# Mutations in an antibody Fv directed at Rof

A protein surface crowded with charged side chains poses a chemical problem: a binder must cover the scattered nonpolar groups while compensating the polar ones for the water they lose. The target here, the transcriptional antiterminator Rof from Methylotuvimicrobium, presents such a surface along its strands and loops. All structures and binding effects described are computed, and none is measured.

Target sequence: MKNQPIACEFHDYIEIACMYGYRVKLMLTEHRIVEGKATDILTEQDKREFLVIDNGERQKVELSEIVEMETRTPGAKFQNIRFK

Starting Fv: VH: EVQLVESGGGLVKPGGSLRLSCAASGFTISIYAMHWVRQAPGKGLEWVSSISGVYGDIYYADSVKGRFTISRDNSGNSLFLQMNSLRVEDTAVYYCARLNEYITSSSSDSSSNNWGQGTLVTVSS VL: QSVLTQTPSASGTPGQRVTISCSGSRSIMESITIYWFQQFPGAAPQLLIYRNNKRPSGVPARFSGSKSDTSASLAISGLRSEDEAHYYCAATEGNKLIWVFGGGTKVTVL

In silico complex, binder last:
Amino acid sequence: MKNQPIACEFHDYIEIACMYGYRVKLMLTEHRIVEGKATDILTEQDKREFLVIDNGERQKVELSEIVEMETRTPGAKFQNIRFK
Amino acid sequence: EVQLVESGGGLVKPGGSLRLSCAASGFTISIYAMHWVRQAPGKGLEWVSSISGVYGDIYYADSVKGRFTISRDNSGNSLFLQMNSLRVEDTAVYYCARLNEYITSSSSDSSSNNWGQGTLVTVSS
Amino acid sequence: QSVLTQTPSASGTPGQRVTISCSGSRSIMESITIYWFQQFPGAAPQLLIYRNNKRPSGVPARFSGSKSDTSASLAISGLRSEDEAHYYCAATEGNKLIWVFGGGTKVTVL
Repeated sequence: MKNQPIACEFHDYIEIACMYGYRVKLMLTEHRIVEGKATDILTEQDKREFLVIDNGERQKVELSEIVEMETRTPGAKFQNIRFK
Repeated sequence: EVQLVESGGGLVKPGGSLRLSCAASGFTISIYAMHWVRQAPGKGLEWVSSISGVYGDIYYADSVKGRFTISRDNSGNSLFLQMNSLRVEDTAVYYCARLNEYITSSSSDSSSNNWGQGTLVTVSS
Repeated sequence: QSVLTQTPSASGTPGQRVTISCSGSRSIMESITIYWFQQFPGAAPQLLIYRNNKRPSGVPARFSGSKSDTSASLAISGLRSEDEAHYYCAATEGNKLIWVFGGGTKVTVL
């Protein structure tokens, strides 16, 4: 099956997280976890988009793999966004 | 090379306490979820407790809630299990483990699974 | 009792195929990802299969995993004497960092 791009509204939440540098917990497909500060969105040559997470290491997470994003930053504009 | 080395096991009477330690090397403990898993003599594996990496969320099996406390020292790269009000049924080899998969900055996907050698806790009158 | 049920033993002769099952309710099996661990006597468990059917580097191809709506299976093709061990299925409950282990299956090589 083809990978499906995420809906525009979910992309907006990711952009907000990066804009304010939210601390997030990402739950990914196949029950994988990434925790850290959202810092940037990168687009690769093949048009795949990645969220950059900083937790002392710089981790790239493909947007299509995100199942849920939980914010841990106090006062964040949203608390929990389920993508899938 | 990743290594996990448990210590602090021993013989203790029911109602007593022990503190287990797990020294981690080859990776930064504060980034990854860490776990205690135990195995009673001749029995299967039983999950005991976990602490998440960055945020330190803590989880316990129902059988140990209120008696055991998981913690870690990030500067010392070590995991701990404080065991209070010990019972005979807590007798087991206790393993320190890294079980959950995480994405690292240098690779998109890998199986990161590591167990220590175990430390024996015996609770007996 | 574990929510994951394994038969306690299995056996075969060298060269045979042995299949170990790990079962649970449909609702539970649909929400989890299965791991398999191998444990030799006196040693710590070692990861054998992750995310239902993937092998870590160094695990022989004769070990394979599969998962359906109600069960998971570990198959050992070309059974060897060194495969005599206990095998545990295990799962994590999504994003909660909680693990559950099956009761284990002792594989005996006759």

Numbering is sequential along each chain. Each design is made from, and compared with, the running best. At first this is the starting Fv, which has no reliable pose on Rof.

## Heavy-chain D57H and light-chain L97I

Heavy-chain Asp57 lies in CDR-H2 and light-chain Leu97 in CDR-L3, neither with assignable contacts. Introducing the pair is predicted to lower binding. The design loses a negative charge and shifts a methyl branch, but its pose is too uncertain to show which matters.

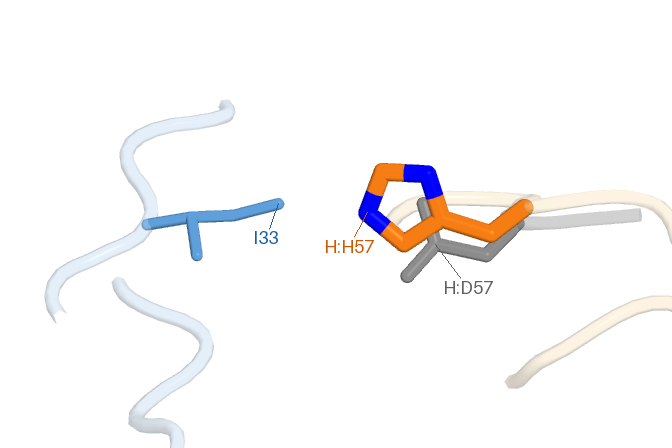
Heavy-chain D57H near Rof Ile33, with the old binder laid onto the new pose (old side chain gray, new orange, target residues blue). Throughout, dashed lines are the polar contacts of just the one model drawn; the description keeps to bonds found in a majority of the models.

## Heavy-chain D57Q and light-chain S31G

Heavy-chain Asp57 becomes a neutral amide, and light-chain Ser31 in CDR-L1 loses its side chain. In this variant, the binder's modelled hold on Rof is weaker. No dependable pose emerges to explain the loss.

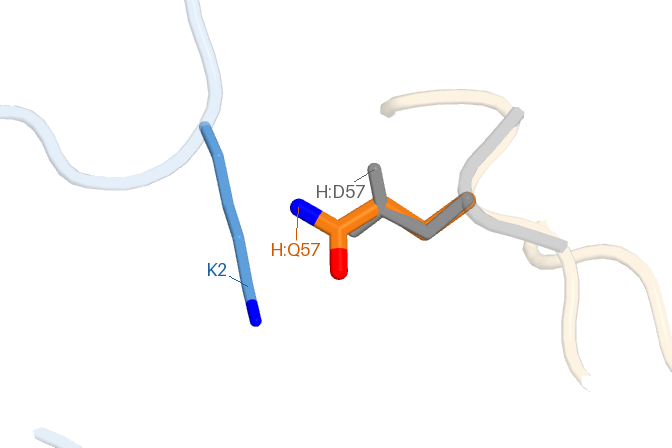
Heavy-chain D57Q near Rof Lys2, with the old binder laid onto the new pose.

## Heavy-chain I31Y/G53V

Both mutations add bulk, at Ile31 in CDR-H1 and Gly53 in CDR-H2. Predicted engagement of the target wanes. Valine may restrict a backbone turn that glycine permits, but the pose is unresolved and either mutation could be responsible.

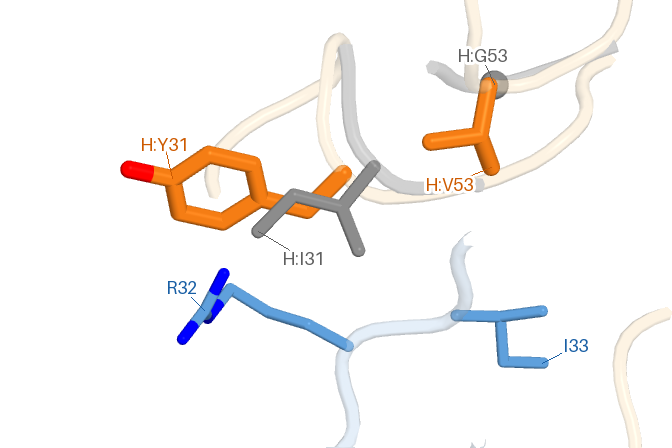
Heavy-chain I31Y/G53V near Rof Arg32 and Ile33, with the old binder laid onto the new pose.

## Heavy-chain Y55W and light-chain K54T

Heavy-chain Tyr55 in CDR-H2 takes a larger ring, while light-chain Lys54 in CDR-L2 loses its charge. Judged against the running best, the pair confers diminished predicted binding. Its contacts cannot be assigned.

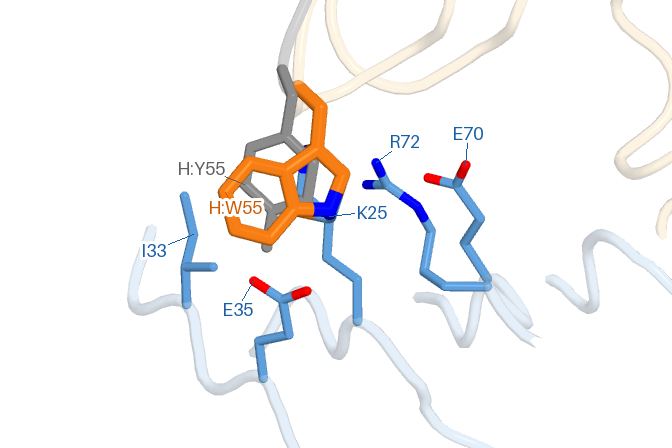
Heavy-chain Y55W near Rof Lys25, Glu35 and Arg72, with the old binder laid onto the new pose.

## Heavy-chain S52R/Y102K

Long cationic side chains replace Ser52 in CDR-H2 and Tyr102 in CDR-H3. In the prediction, this seems to hurt binding. The added charge does not settle the Fv into a definite position.

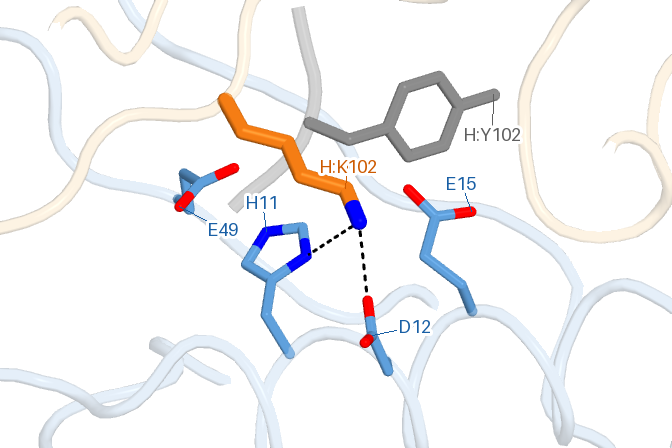
Heavy-chain Y102K near Rof Asp12, Glu15 and Glu49, with the old binder laid onto the new pose.

## Light-chain R51K

Arg51 in CDR-L2 trades its guanidinium for an amine of equal charge. The result is a decline in computed binding. The pose stays uncertain, but arginine's reach or flat hydrogen-bonding group may supply something that charge alone does not.

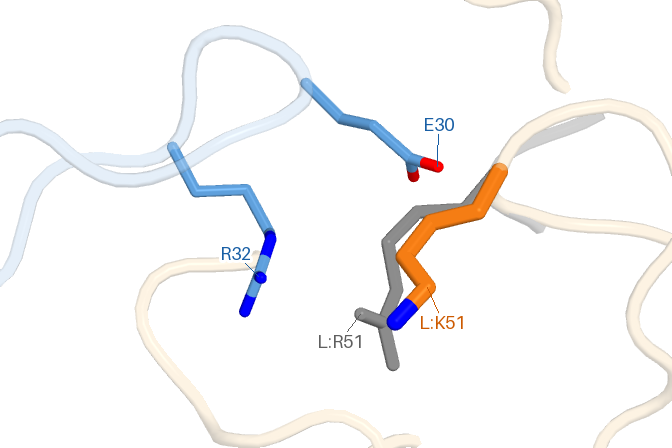
Light-chain R51K near Rof Glu30 and Arg32, with the old binder laid onto the new pose.

## Heavy-chain I31L

Ile31 becomes its isomer, branched one carbon farther from the backbone. Introducing I31L is expected to lower binding. There are no trustworthy contacts to consult, although the similar size and hydrophobicity suggest that shape matters here.

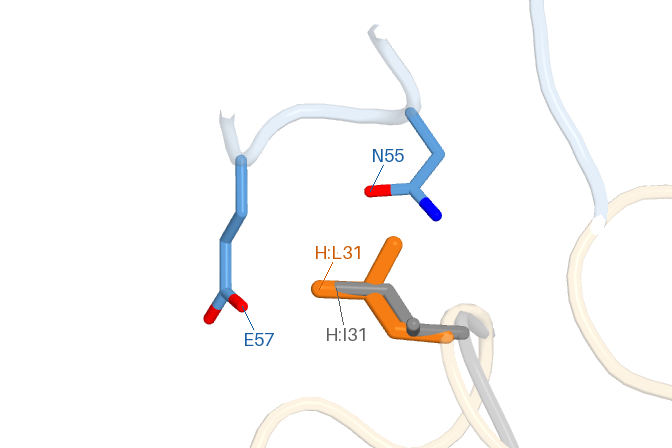
Heavy-chain I31L beside Rof Asn55 and Glu57.

## Heavy-chain I103Y/T104S

In CDR-H3, Ile103 becomes aromatic and Thr104 loses a methyl group. The binder's predicted hold is essentially unchanged. Its placement remains undefined, and the starting Fv stays the running best.

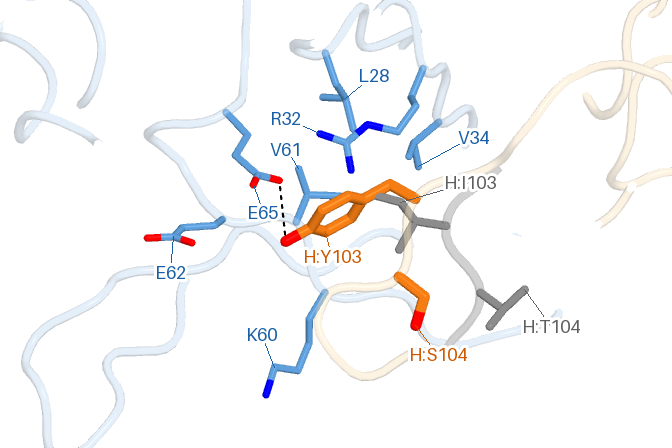
Heavy-chain I103Y/T104S near Rof Arg32, Val34, Lys60 and Glu62.

## Heavy-chain Y55F and light-chain K54R

Heavy-chain Tyr55 loses its hydroxyl and light-chain Lys54 becomes arginine; neither has established contacts beforehand. Modelled engagement intensifies, and this design becomes the running best.

A credible pose now appears. Heavy-chain Phe55 rests against Rof Arg23, Val24, Lys25, Glu35 and Arg72, while light-chain Arg54 forms a salt bridge with Rof Glu30. The phenyl ring plausibly suits the aliphatic stems of these charged residues without having a hydroxyl to desolvate, but the gain cannot be divided between the mutations.

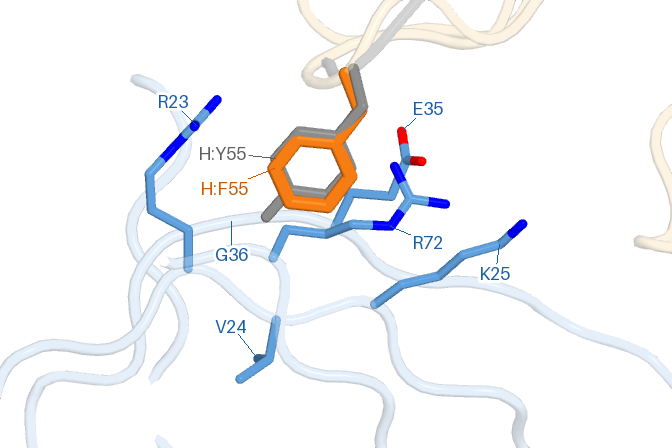
Heavy-chain Y55F among Rof Arg23, Val24, Lys25, Glu35 and Arg72.

## Heavy-chain V54A/E101H

Val54 in CDR-H2 contacts Rof Glu35 and Asn55, with a backbone hydrogen bond to Glu35. Glu101 in CDR-H3 only grazes Rof Arg32. Against the running best, the pair confers greatly diminished predicted binding. The defined pose disappears. Lost valine packing is the likelier cause, though it is not tested alone.

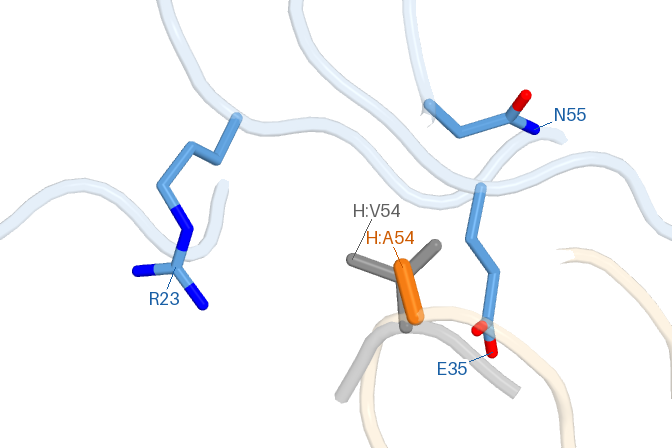
Heavy-chain V54A beside Rof Arg23, Glu35 and Asn55.

## Heavy-chain I31D and light-chain R54T

Heavy-chain Ile31 lies against Rof Asn55 and Glu57, and light-chain Arg54 pairs with Rof Glu30. As modelled, these mutations seem to hurt binding severely. No reliable pose remains. Aspartate may repel Rof Glu57, and threonine cannot preserve the salt bridge, so both could contribute.

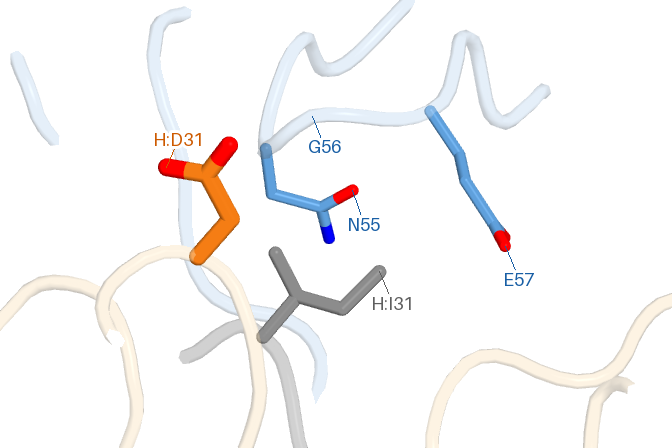
Heavy-chain I31D beside Rof Asn55, Gly56 and Glu57.

## Heavy-chain D57Q

Asp57 forms salt bridges with Rof Lys25 and Arg72, but also sits near the like-charged Rof Glu35. Introduce glutamine and what follows is a steep decline in predicted binding. The Fv can no longer be placed with confidence, suggesting that attraction to the basic residues outweighs the nearby repulsion.

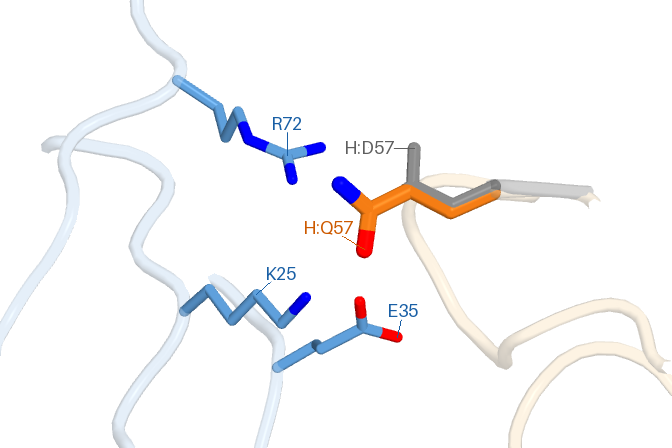
Heavy-chain D57Q near Rof Lys25, Glu35 and Arg72, with the variant laid onto the earlier design's pose.

## Heavy-chain E101H and light-chain N95G

Heavy-chain Glu101 brushes Rof Arg32, and light-chain Asn95 in CDR-L3 has marginal contact with Rof Lys25, Met27 and Ile33. Introducing the pair is predicted to leave binding about intact, and neither mutation is carried forward.

Heavy-chain His101 stays peripheral, while light-chain Gly95 makes a backbone hydrogen bond to Rof Lys25. The tolerance of E101H here points to V54A as the source of the earlier loss.

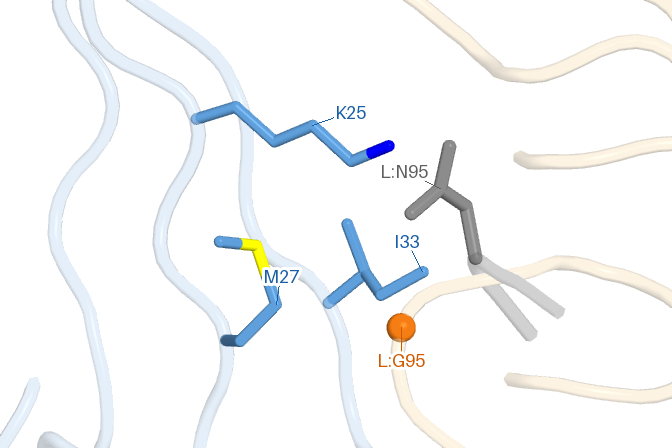
Light-chain N95G beside Rof Lys25, Met27 and Ile33.

## Heavy-chain I31M

Ile31, which contacts Rof Asn55 and Glu57, becomes longer and unbranched. In this variant, the computed hold is much weaker. The pose becomes indeterminate. Together with I31L, this suggests a preference for a compact, β-branched side chain over hydrophobicity as such.

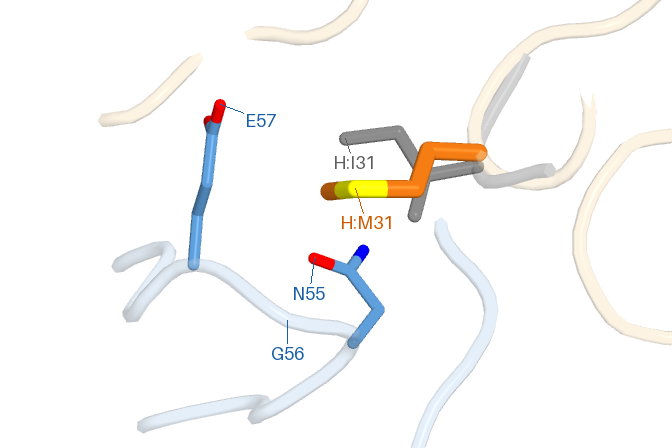
Heavy-chain I31M beside Rof Asn55, Gly56 and Glu57.

## Heavy-chain V54L/F55L

Val54 meets Rof Glu35 and Asn55, and Phe55 covers the adjoining patch around Rof Val24. With leucine at both positions, predicted engagement wanes. The new contacts are uncertain; leucine may crowd the valine site or fail to replace the flat face of the ring.

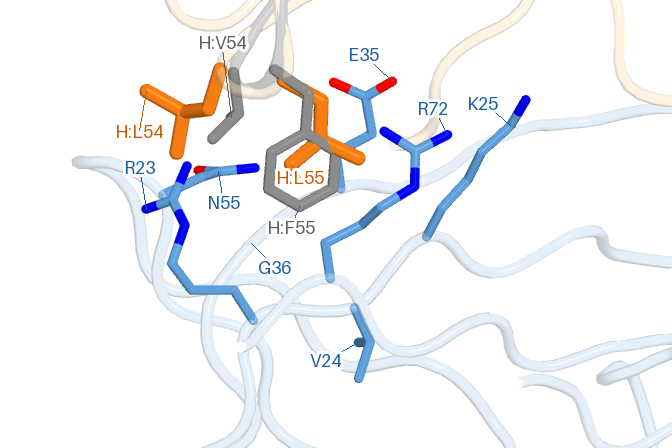
Heavy-chain V54L/F55L near Rof Arg23, Lys25, Glu35, Asn55 and Arg72.

## Heavy-chain F55Y/I103Y

Phe55 regains a hydroxyl at that same patch. Ile103 contacts Rof Val34 and has a backbone hydrogen bond to Rof Gln59. Judged against the running best, the pair confers sharply diminished modelled binding. No convincing pose survives. Burying the hydroxyl at heavy-chain position 55 may be costly, but I103Y could also contribute, since it was tolerated only with T104S in an Fv lacking a defined pose.

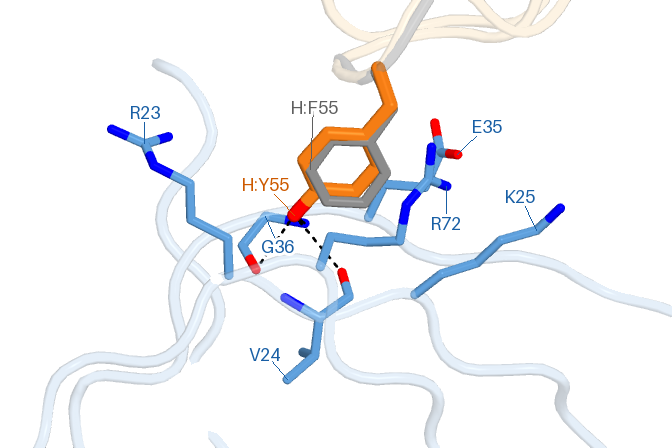
Heavy-chain F55Y among Rof Arg23, Val24, Lys25, Glu35 and Arg72.

## Heavy-chain I31T and light-chain G94Y

Heavy-chain Ile31 touches Rof Asn55 and Glu57, whereas light-chain Gly94 in CDR-L3 has no persistent contact. In the prediction, the pair seems to help binding, and this design becomes the running best.

Heavy-chain Thr31 retains the β-branch and the packing, and adds a hydrogen bond to the backbone of Rof Asn55. Light-chain Tyr94 lies against Rof Met27, His31 and Val67 and hydrogen-bonds to Rof Glu68 and Arg82. Both residues combine packing with polar bonding, and either could account for the gain.

Elsewhere, heavy-chain Tyr32 now meets Rof Glu57, heavy-chain Phe55 gains a backbone hydrogen bond to Rof Glu35, and light-chain Arg51 contacts Rof Arg32. Heavy-chain Asp57 loses its salt bridge to Rof Lys25.

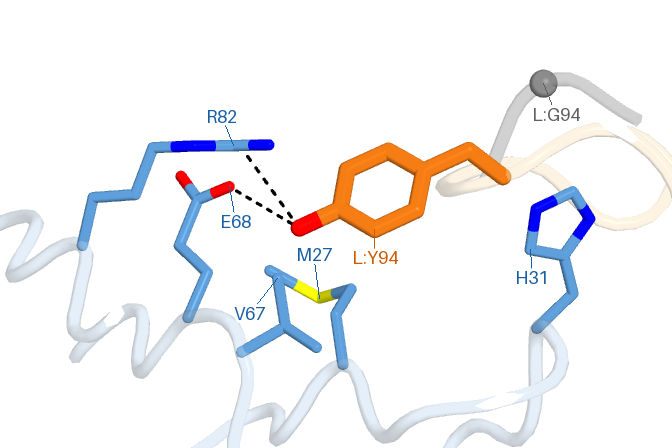
Light-chain G94Y near Rof Met27, His31, Val67, Glu68 and Arg82, with the old binder laid onto the new pose.

## Light-chain N95G

Asn95 now rests on Rof Met27 and makes a backbone hydrogen bond to Rof Lys25. Introduce glycine and the result is an improvement in predicted binding, making this design the running best.

Gly95 keeps the backbone bond, while light-chain Tyr94 gains a backbone hydrogen bond to Rof His31 and loses its bond to Rof Arg82. Glycine may let the loop settle around the tyrosine. That would fit its lack of benefit earlier, when the tyrosine was absent, although heavy-chain E101H complicates the comparison.

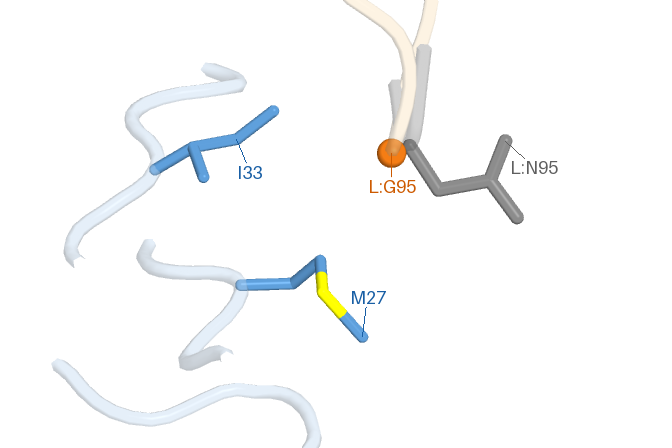
Light-chain N95G beside Rof Met27 and Ile33.

## Heavy-chain I31T/Y55F and light-chain K54R/G94Y/N95G

The overall best design carries these five mutations. Its predicted binding is far better than that of the starting Fv, and its interface is modelled with moderate confidence.

Final Fv: VH: EVQLVESGGGLVKPGGSLRLSCAASGFTISTYAMHWVRQAPGKGLEWVSSISGVFGDIYYADSVKGRFTISRDNSGNSLFLQMNSLRVEDTAVYYCARLNEYITSSSSDSSSNNWGQGTLVTVSS VL: QSVLTQTPSASGTPGQRVTISCSGSRSIMESITIYWFQQFPGAAPQLLIYRNNRRPSGVPARFSGSKSDTSASLAISGLRSEDEAHYYCAATEYGKLIWVFGGGTKVTVL

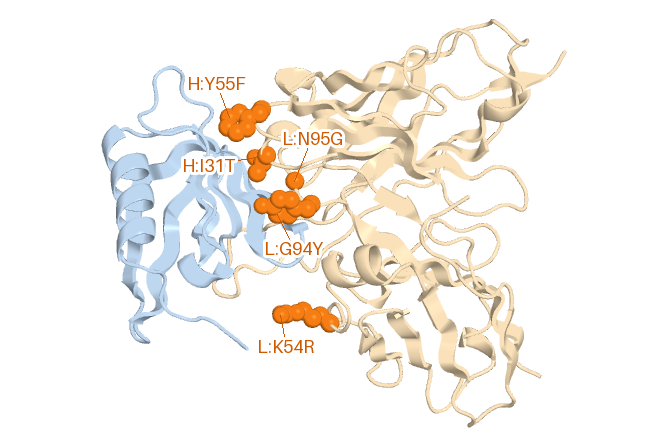
The final complex, with Rof pale blue, the Fv pale orange and side chains that differ from the start as orange spheres.

The predictions favor a CDR-H2 that surrounds Rof Glu35 with hydrogen bonds, from heavy-chain Ser52 and the backbone of residues 53 to 55. Within this loop they favor valine at 54, phenylalanine at 55 for packing among charged side chains, and aspartate at 57 to pair with Rof Arg72. Heavy-chain position 31 appears to suit a small β-branched residue against Rof Asn55 and Glu57, while heavy-chain Tyr32 and Tyr102 contact Rof Glu57 and Val34, respectively.

In the light chain, they favor Arg51 paired with Rof Glu30, a tyrosine at 94 covering Rof Met27, His31 and Val67, and a flexible glycine beside it. Light-chain Leu97 adds nonpolar contact with Rof Ile33.

The clearest changes to avoid, each predicted to weaken binding alone, are heavy-chain D57Q, I31L and I31M and light-chain R51K. Resizing heavy-chain Val54, replacing heavy-chain Phe55 or putting an acid at heavy-chain position 31 also looks unfavorable, though that evidence comes only from paired mutations.